Side-chain changes in an antibody Fv designed against a Streptomyces YozE family protein

Target, a YozE family protein from Streptomyces: MSEWLAAFAGESSAIGDLARDAAADPGWPQGPHELGVFREHVEDQGAVEAALEGLEQAWEQYEVWS

Starting Fv, numbered sequentially along each chain: VH: DVKLVESGGGLVKLGGSLKLSCAASGFTVSSYIMSWVRQTPEKRLELVAVIMADSSATYYPDTVKGRFTISRDNAQNTLYLQMSSLKSEDTALYYCARKQRKNGKLETYWGQGTTLTVSS VL: DVVMTQTPLSLPVSLGDQASISCRSSQSLVHDDGYTNVHWYLQKPGQSPKLLIYKVSNRASGVPDRFSGSGSGTDFTLKISRVEAEDLGVYFCSQIHGLDMTFGGGTKLEIK

Co-folded model of the target and the binder:
């Protein structure tokens, strides 16, 4: 599971739900390390707009933090 | 221009409580990851707390977890650190800090710090 | 917790010397995002720390090219090719894992 998303796995929120789902997902992308790769994967699994927005914000915040 | 000003430090007895403030100007605190970092009298730097922007995730190292709470007030554009059950090892200069990416490069902003002294 | 060990604790130099500061982590710092999140800060006397190098080798905005960073795995190095008076102060390495950040103990660069 991607560390940029794992940082949110403790949250009781849509992005927290997504982080926990990603941890349990055997098909989670292993690369390349690009936002579009992860966003397309989550879209293909039927994610709603709010979850996609949360994913993008998690990516951006973690890239600046780390 | 980005400016961070910490305040609220002082002398507090062992086991006491204190709330630190960090007034921000030049940016909106809710739009950035914010953190508190302290510098001990021995000059060691230690992360104290992190708050994520819009997701409201927080992180605390074990040394302060359960005793300290990071928060923000978006209307006042101010970051807070609520501290309780203070110990002598909490004596330090407390900085608030922010990272941002500007023109493809990473930058950090730190205030000048506010001093907490915990006495027995 | 990841422990960052800096050496030396004090580095006396003459102006114009090359300086080299080492930082070692207690575990490998290669993460799944393809980056190594090791950073260097300089704290000049009476000032707050400022970012100098991020992600091992990238200079922060305004940092002169006499500063360079290198390393991988557990061993990381900051070099200053020709020390100037404005470079004096305490250097800290740091690492980030998840939301946690830990710092080395610092290296004081001072005039011999």
């Amino acid at each position: 599971m991607s560390e940029w998303l794992a940082a949110f796995a403790g949250e009781s929120s849509a992005i927290g739900d997504l982080a926990r789902d990603a941890a349990a997902d055997p098909g989670w992308p292993q690369g390349p390390h690009e936002l579009g790769v992860f966003r397309e994967h989550v879209e293909d699994q039927g994610a709603v707009e709010a979850a996609l927005e949360g994913l993008e914000q998690a990516w951006e915040q973690y890239e600046v933090w780390s | 221009d980005v400016k961070l000003v910490e305040s609220g430090g002082g002398l507090v007895k062992l086991g006491g409580s204190l709330k630190l403030s960090c007034a921000a100007s030049g940016f909106t605190v809710s739009s950035y990851i914010m953190s508190w970092v302290r510098q001990t009298p021995e000059k060691r730097l230690e992360l104290v707390a992190v708050i994520m922007a819009d997701s409201s995730a927080t992180y605390y190292p074990d040394t302060v977890k359960g005793r300290f709470t990071i928060s923000r007030d978006n209307a006042q554009n101010t970051l807070y650190l609520q501290m309780s059950s203070l110990k002598s090892e909490d004596t330090a200069l407390y900085y608030c800090a922010r990272k941002q990416r500007k023109n493809g490069k990473l930058e950090t902003y730190w205030g000048q710090g506010t001093t907490l002294t915990v006495s027995s | 917790d990841v422990v960052m060990t800096q050496t030396p604790l004090s580095l006396p130099v003459s102006l114009g010397d090359q300086a080299s500061i080492s930082c070692r982590s207690s575990q490998s710092l290669v993460h799944d995002d393809g980056y190594t999140n090791v950073h260097w800060y300089l704290q000049k006397p009476g000032q707050s720390p400022k970012l100098l190098i991020y992600k091992v080798s990238n200079r922060a905005s305004g940092v002169p090219d006499r500063f360079s960073g290198s390393g991988s795995g557990t061993d990381f190095t900051l070099k200053i090719s020709r020390v100037e008076a404005e470079d004096l102060g305490v250097y800290f390495c740091s690492q980030i894992h998840g939301l946690d950040m830990t710092f080395g103990g610092g290296t004081k660069l001072e005039i011999k």

All structures and binding effects described here were computed, and none was measured.

Variant 1. When VH I33V and VH L106F were introduced into the starting design, the first template, predicted binding stayed about the same. In CDR-H1, the smaller VH V33 still lay against target Q61 and W65. In CDR-H3, leucine had rested on target V64, whereas phenylalanine only grazed E63, V64 and S66, so its extra bulk appeared to add little. Neither change was kept.

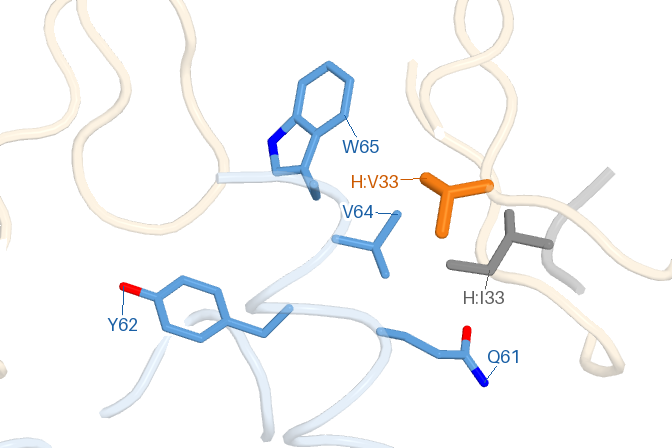
VH I33V near target Q61, V64 and W65, with the old side chain gray, the new one orange and target residues blue. Only one of the repeated predictions is pictured each time, with dashes for its possible hydrogen bonds; only those that persist from model to model count as bonds in the text.

Variant 2. With VL I96L and VL L99Y, both in CDR-L3, predicted binding stayed put. VL L96 held on to target W65 but lost S66. VL Y99 retained the leucine's contacts with A7 and W65, reached W4 and Y62, and hydrogen-bonded to the W4 backbone. VH M52 lost contact with Q61, so gains and losses may have cancelled. The template was unchanged.

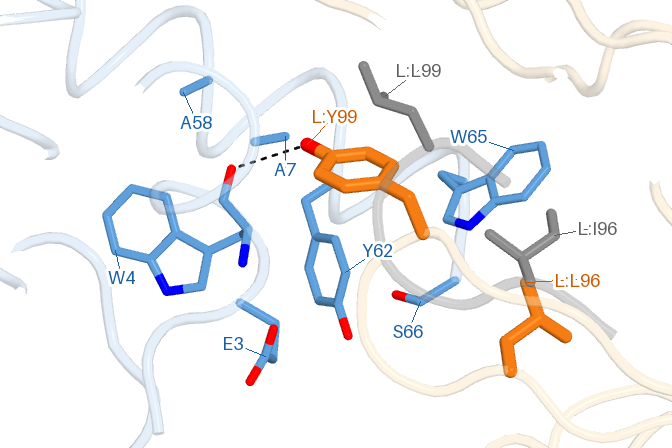
VL L99Y and VL I96L with target W4, A7, Y62, W65 and S66.

Variant 3. The VH A57T, VL H31D mutant was expected to bind more avidly than the template. In CDR-H2, alanine had offered only nonpolar contact with target F8 and E11. Threonine, which carries both a methyl and a hydroxyl, met A7 and F8 and hydrogen-bonded to E11 through side chain and backbone. VH S55 and VH S56 also bonded to E11. In CDR-L1, VL D31 traded the histidine's hydrogen bond to target E3 for one to Y62. Either change could have supplied the gain, and both entered the template.

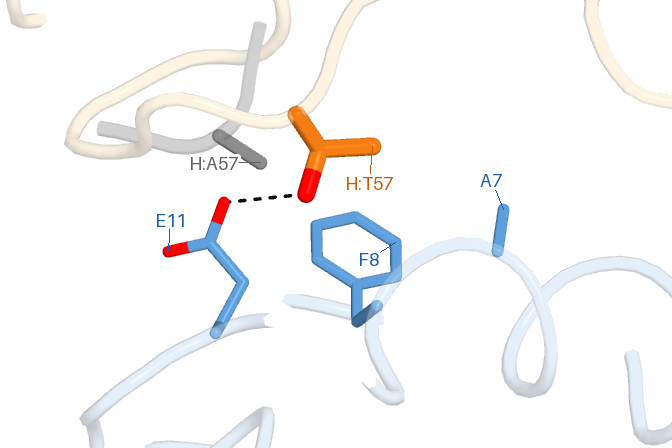
VH A57T with target A7, F8 and E11.

Variant 4. The VL Y35N variant's predicted affinity stayed level with the template's. This CDR-L1 tyrosine had lain against target Y62 and E63 and hydrogen-bonded to E63. Asparagine instead bonded to Y62, while VL K55 lost its bond to the S66 backbone. The aromatic ring thus seemed dispensable when another polar contact replaced it. The change was not retained.

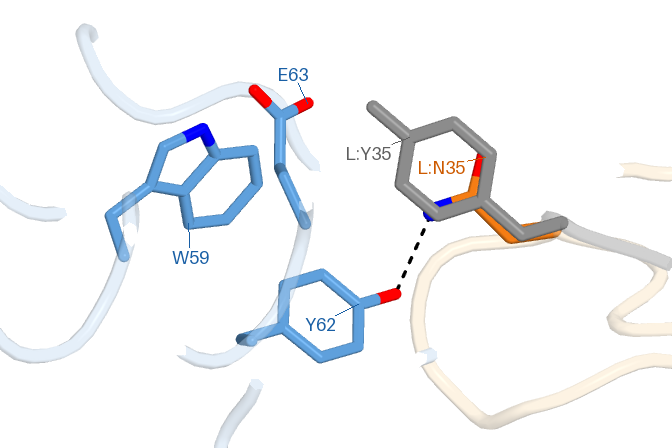
VL Y35N with target W59, Y62 and E63.

Variant 5. Owing to VL Y35S and VL N37L together, the complex was predicted to weaken. In the template, VL Y35 had engaged target Y62 and E63, and VL N37 had touched the terminal S66. The variant could not be placed reliably on the target, so its contacts offered no explanation. Serine may have been too short, or leucine ill suited to the polar chain end. Both were discarded.

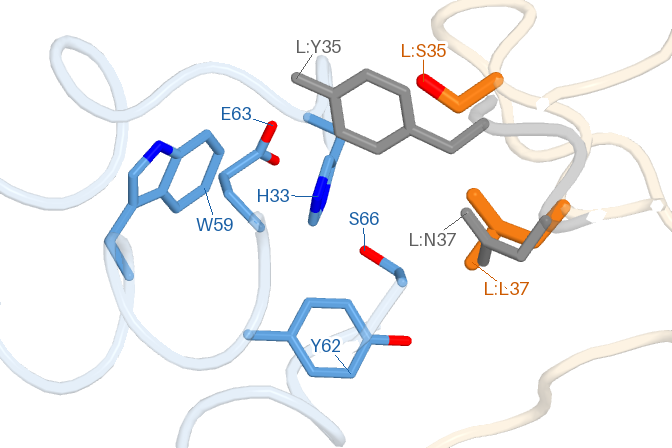
VL Y35S and VL N37L with target Y62, E63 and S66.

Variant 6. When VH I33N and VL D33A were introduced, predicted binding weakened greatly. VH I33 had covered target Q61 and W65, while VL D33 had touched M1, W59 and Y62 and hydrogen-bonded to Y62 and the M1 backbone. No dependable binding geometry emerged. The pair put a polar group beside a tryptophan and removed a hydrogen-bonding side chain, and either could have been costly. The template stood.

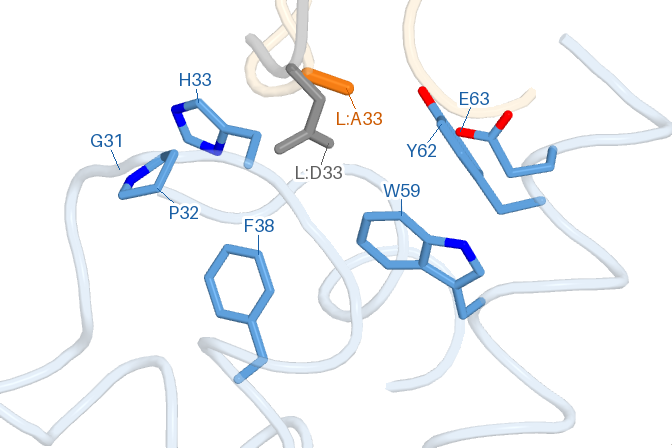
VL D33A with target H33, F38, W59 and Y62.

Variant 7. With VL D33N alone, predicted binding went up. Asparagine preserved the contacts with target W59 and Y62, including the hydrogen bond to Y62, and bonded to the backbone of target H33 in place of M1. VH K99 gained a bond to the V64 backbone, although VL D32 lost its bonds to M1 and S2. The amide probably suited this acidic target because it shed a negative charge and added a hydrogen-bond donor at nearly the same size. This variant became the template.

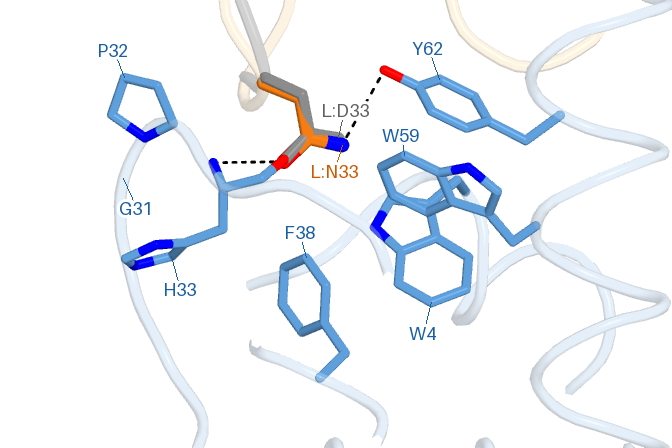
VL D33N with target H33, F38, W59 and Y62.

Variant 8. The VL M101F mutant was expected to bind less avidly than the template. Both side chains at this CDR-L3 position contacted target W65. With phenylalanine, VH M52 shifted from Q61 to W65, VH S35 lost W65, and VH S55 lost its bond to E11. The rigid ring may have crowded a pocket that flexible methionine fitted well, and methionine was retained.

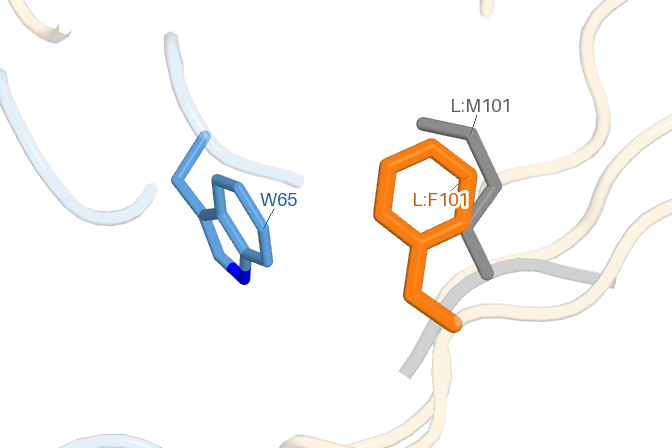
VL M101F with target W65.

Variant 9. The predicted affinity of the VH A53N, VH S55P variant sank below the template's. VH N53 kept the backbone hydrogen bond to target Q61 but lost the alanine's close fit against it. VH P55 exchanged the serine's bond to E11 for contact with F8, E11 and I15. The backbones of VH S56 and VH T57 also stopped bonding to E11, possibly because proline constrained CDR-H2. Neither change was carried forward.

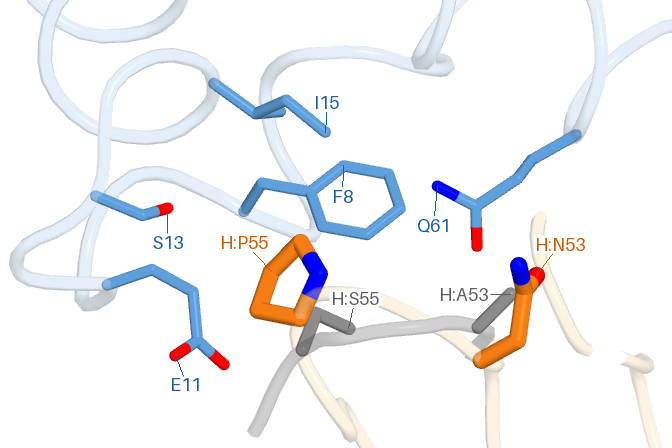
VH S55P and VH A53N with target F8, E11, I15 and Q61.

Variant 10. Owing to the combination of VH T57V and VL N33V, the modelled complex weakened. VH V57 sat against target A7, F8 and E11 without the threonine's hydrogen bonds to E11. VL V33 still touched W59 and Y62 but bonded to neither Y62 nor the target H33 backbone. Similar size evidently did not make up for the lost polar groups, though the cost could not be divided between the sites. The template was kept.

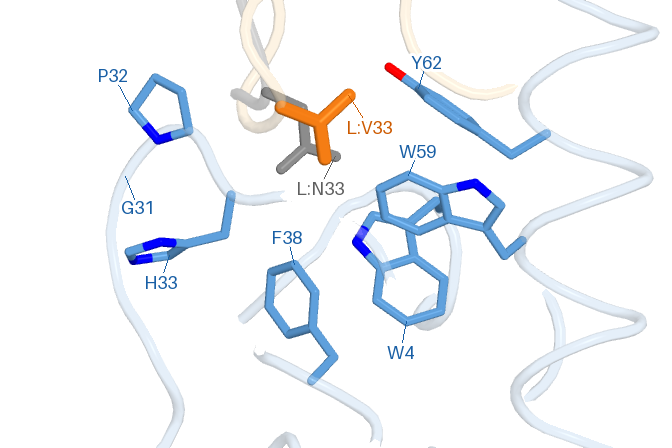
VL N33V with target H33, W59 and Y62.

Variant 11. When VH S55L and VH L106I were introduced, predicted binding improved. VH L55 gave up the serine's hydrogen bond to target E11 but spread across F8, E11, I15 and Q57, and neighboring VH S56 gained a bond to E11. VH I106 contacted V64 as leucine had. Covering the hydrophobic F8 and I15 patch while E11 remained bonded was the likelier source of the gain, but it was not tested alone. Both changes joined the template.

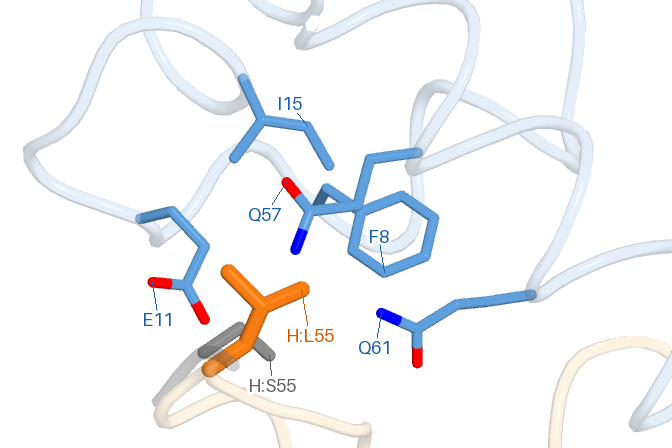
VH S55L with target F8, E11, I15 and Q57.

Variant 12. With VL Y35R and VL D100S, predicted binding held steady. Arginine replaced the tyrosine's contacts at target Y62 and E63 with salt bridges to E34 and E63, while VL K55 lost its hydrogen bonds to S66. Neither residue at VL position 100 contacted the target consistently. The charge pairing may only have repaid what was lost, and the template remained as it was.

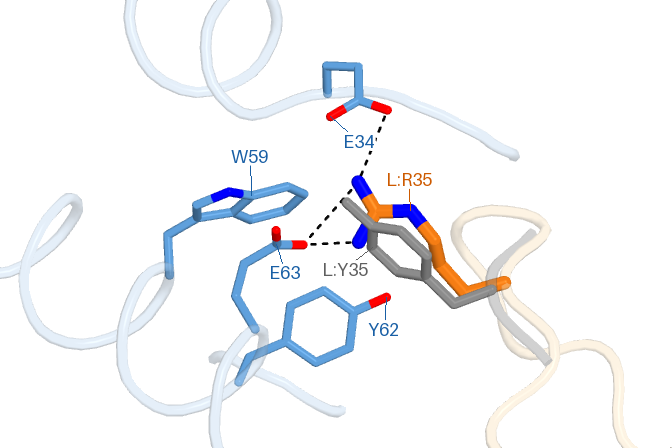
VL Y35R with target E34, Y62 and E63.

Variant 13. The VH I106E mutant was expected to bind less avidly than the template. Isoleucine had rested on target V64, but glutamate merely brushed E63 and V64. VH R101 lost its salt bridge to E60, and VL D31 lost hold of Y62. A carboxylate was probably a poor match for a nonpolar spot flanked by acidic residues. The change was dropped.

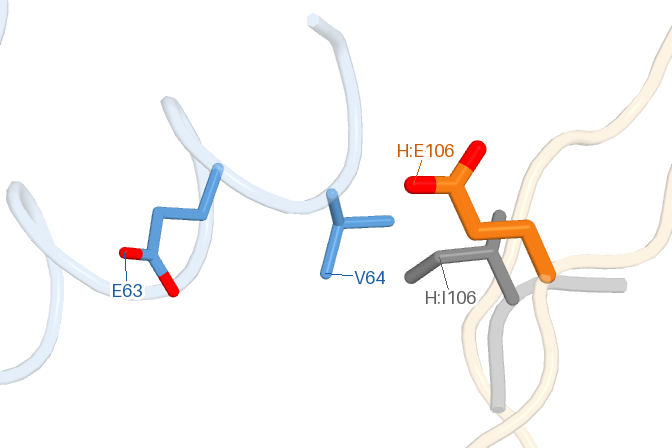
VH I106E with target E63 and V64.

Variant 14. For the VH A53V, VL L99F variant, predicted affinity fell below that of the template. Both positions kept their backbone hydrogen bonds, to target Q61 and W65 respectively. VH V53 added contact with Q61 and VL F99 with A7, while VH L55 lost Q57. These small shifts did not clearly explain the decline. Neither change was adopted.

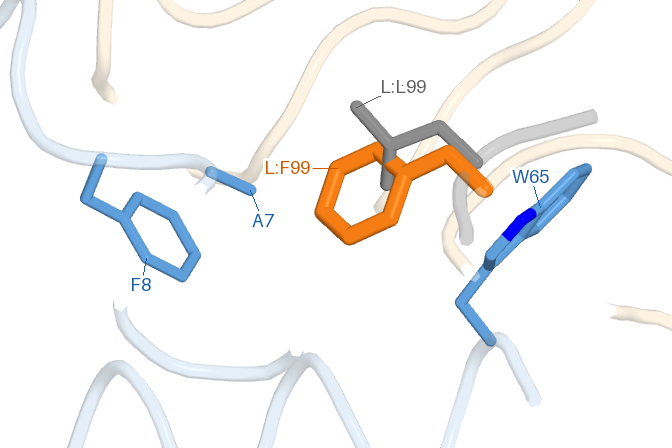
VL L99F with target A7, F8 and W65.

Variant 15. With VH I106V, the complex was predicted to remain about as stable as before. The shorter valine only just reached target V64, but VH R101 gained contact with that residue and may have compensated. Set beside the glutamate result, this suggested that nonpolar character mattered more here than exact size. Isoleucine stayed in the template.

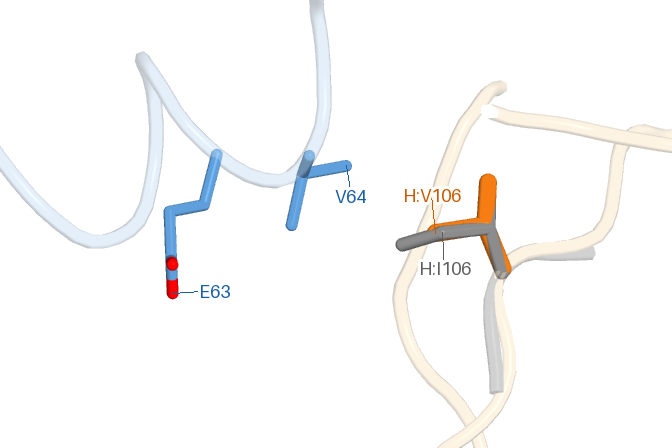
VH I106V with target E63 and V64.

Variant 16. When VH L55R and VL D31W were introduced, predicted binding weakened sharply. VH R55 formed a salt bridge with target E11 and a hydrogen bond to Q57, but lost the leucine's contact with I15. VL W31 forfeited the aspartate's hold on Y62 and only skimmed E3. Bonds from VH S56 to E11, VH K99 to V64 and VH R101 to E63 also disappeared. One or both bulky residues may have disturbed the wider fit, and both were rejected.

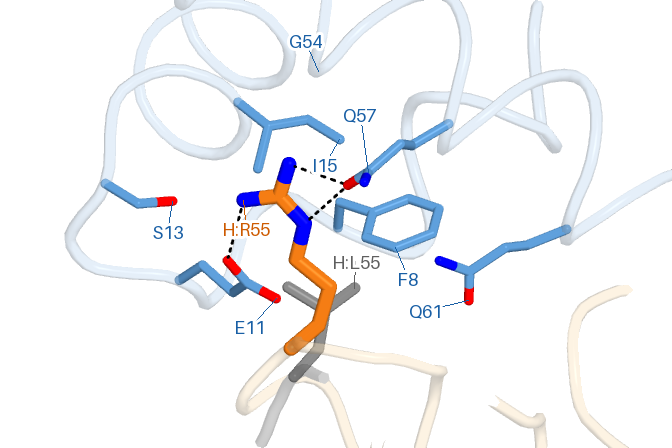
VH L55R with target F8, E11, I15 and Q57.

Variant 17. With VL G34A and VL L99H, predicted binding went down. VL H99 kept the backbone bond to target W65 and added contact with it. VL position 34 remained peripheral, grazing target H33 instead of P32. Nearby, VL D31 lost Y62 and VL D32 lost its bond to the E3 backbone. Replacing glycine may have reshaped CDR-L1, although the histidine could also have been responsible. The template was unchanged.

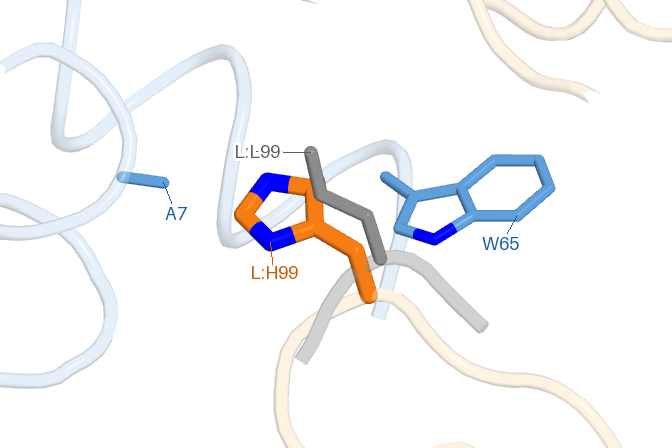
VL L99H with target A7 and W65.

Variant 18. The VL Y35R, VL G98V mutant was expected to bind more avidly than the template. VL R35 formed salt bridges with target E34 and E63 and, like the tyrosine, lay against Y62. In CDR-L3, glycine had scarcely reached W65, whereas valine settled against E3 and W4 and bonded to W65 through its backbone. VL N33 lost its W59 contact and its bond to Y62. Because arginine had brought no gain in variant 12, valine probably contributed, alone or in concert with it. Both changes were kept.

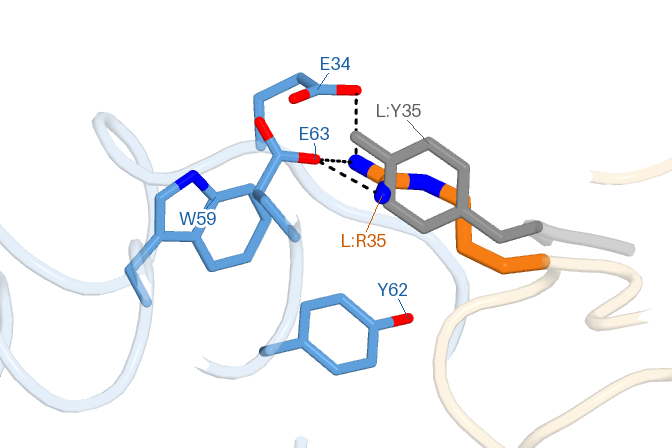
VL Y35R with target E34, Y62 and E63.

Variant 18 was the best design overall and was predicted to bind far better than the start, with a confidently modelled interface. It carried VH S55L, A57T and L106I, and VL H31D, D33N, Y35R and G98V.

Final Fv: VH: DVKLVESGGGLVKLGGSLKLSCAASGFTVSSYIMSWVRQTPEKRLELVAVIMADLSTTYYPDTVKGRFTISRDNAQNTLYLQMSSLKSEDTALYYCARKQRKNGKIETYWGQGTTLTVSS VL: DVVMTQTPLSLPVSLGDQASISCRSSQSLVDDNGRTNVHWYLQKPGQSPKLLIYKVSNRASGVPDRFSGSGSGTDFTLKISRVEAEDLGVYFCSQIHVLDMTFGGGTKLEIK

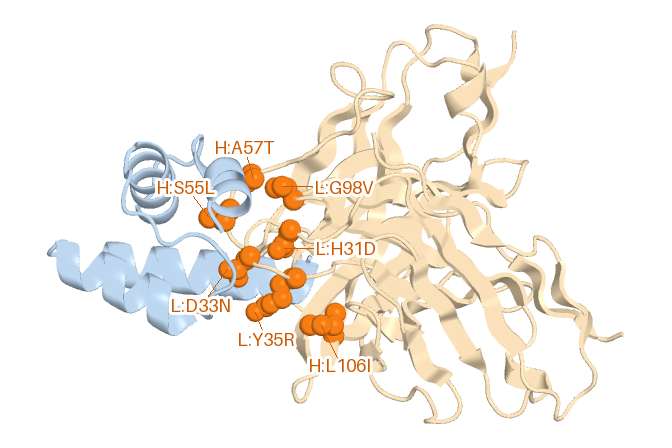
The final complex, with the target pale blue, the binder pale orange and side chains that differ from the start shown as orange spheres.

Taken together, the predictions favored a largely aliphatic pocket around target W65, lined by VH I33, L47 and V50 and VL I96 and M101, with VH K99 bonding to the adjacent target backbone. They also favored nonpolar side chains at VH 55 over target F8 and I15, at VH 106 against V64, and probably at VL 98 against W4.

Polar contacts surrounded this core. The favored designs had hydroxyls at VH 56 and 57 for target E11, aspartate at VL 31 for Y62, and a neutral amide at VL 33 for the H33 backbone. Arginines at VH 101 and VL 35 paired with the acidic E34, E60 and E63, although an added salt bridge did not by itself guarantee a predicted gain.

The predictions argued most directly against phenylalanine at VL 101, glutamate at VH 106 and aspartate in place of asparagine at VL 33. Less certainly, since these changes came in pairs, they disfavored removing hydrogen-bonding groups at VH 57 or VL 33, placing proline or arginine at VH 55, enlarging VH 53 or VL 31, and making VH 33 polar.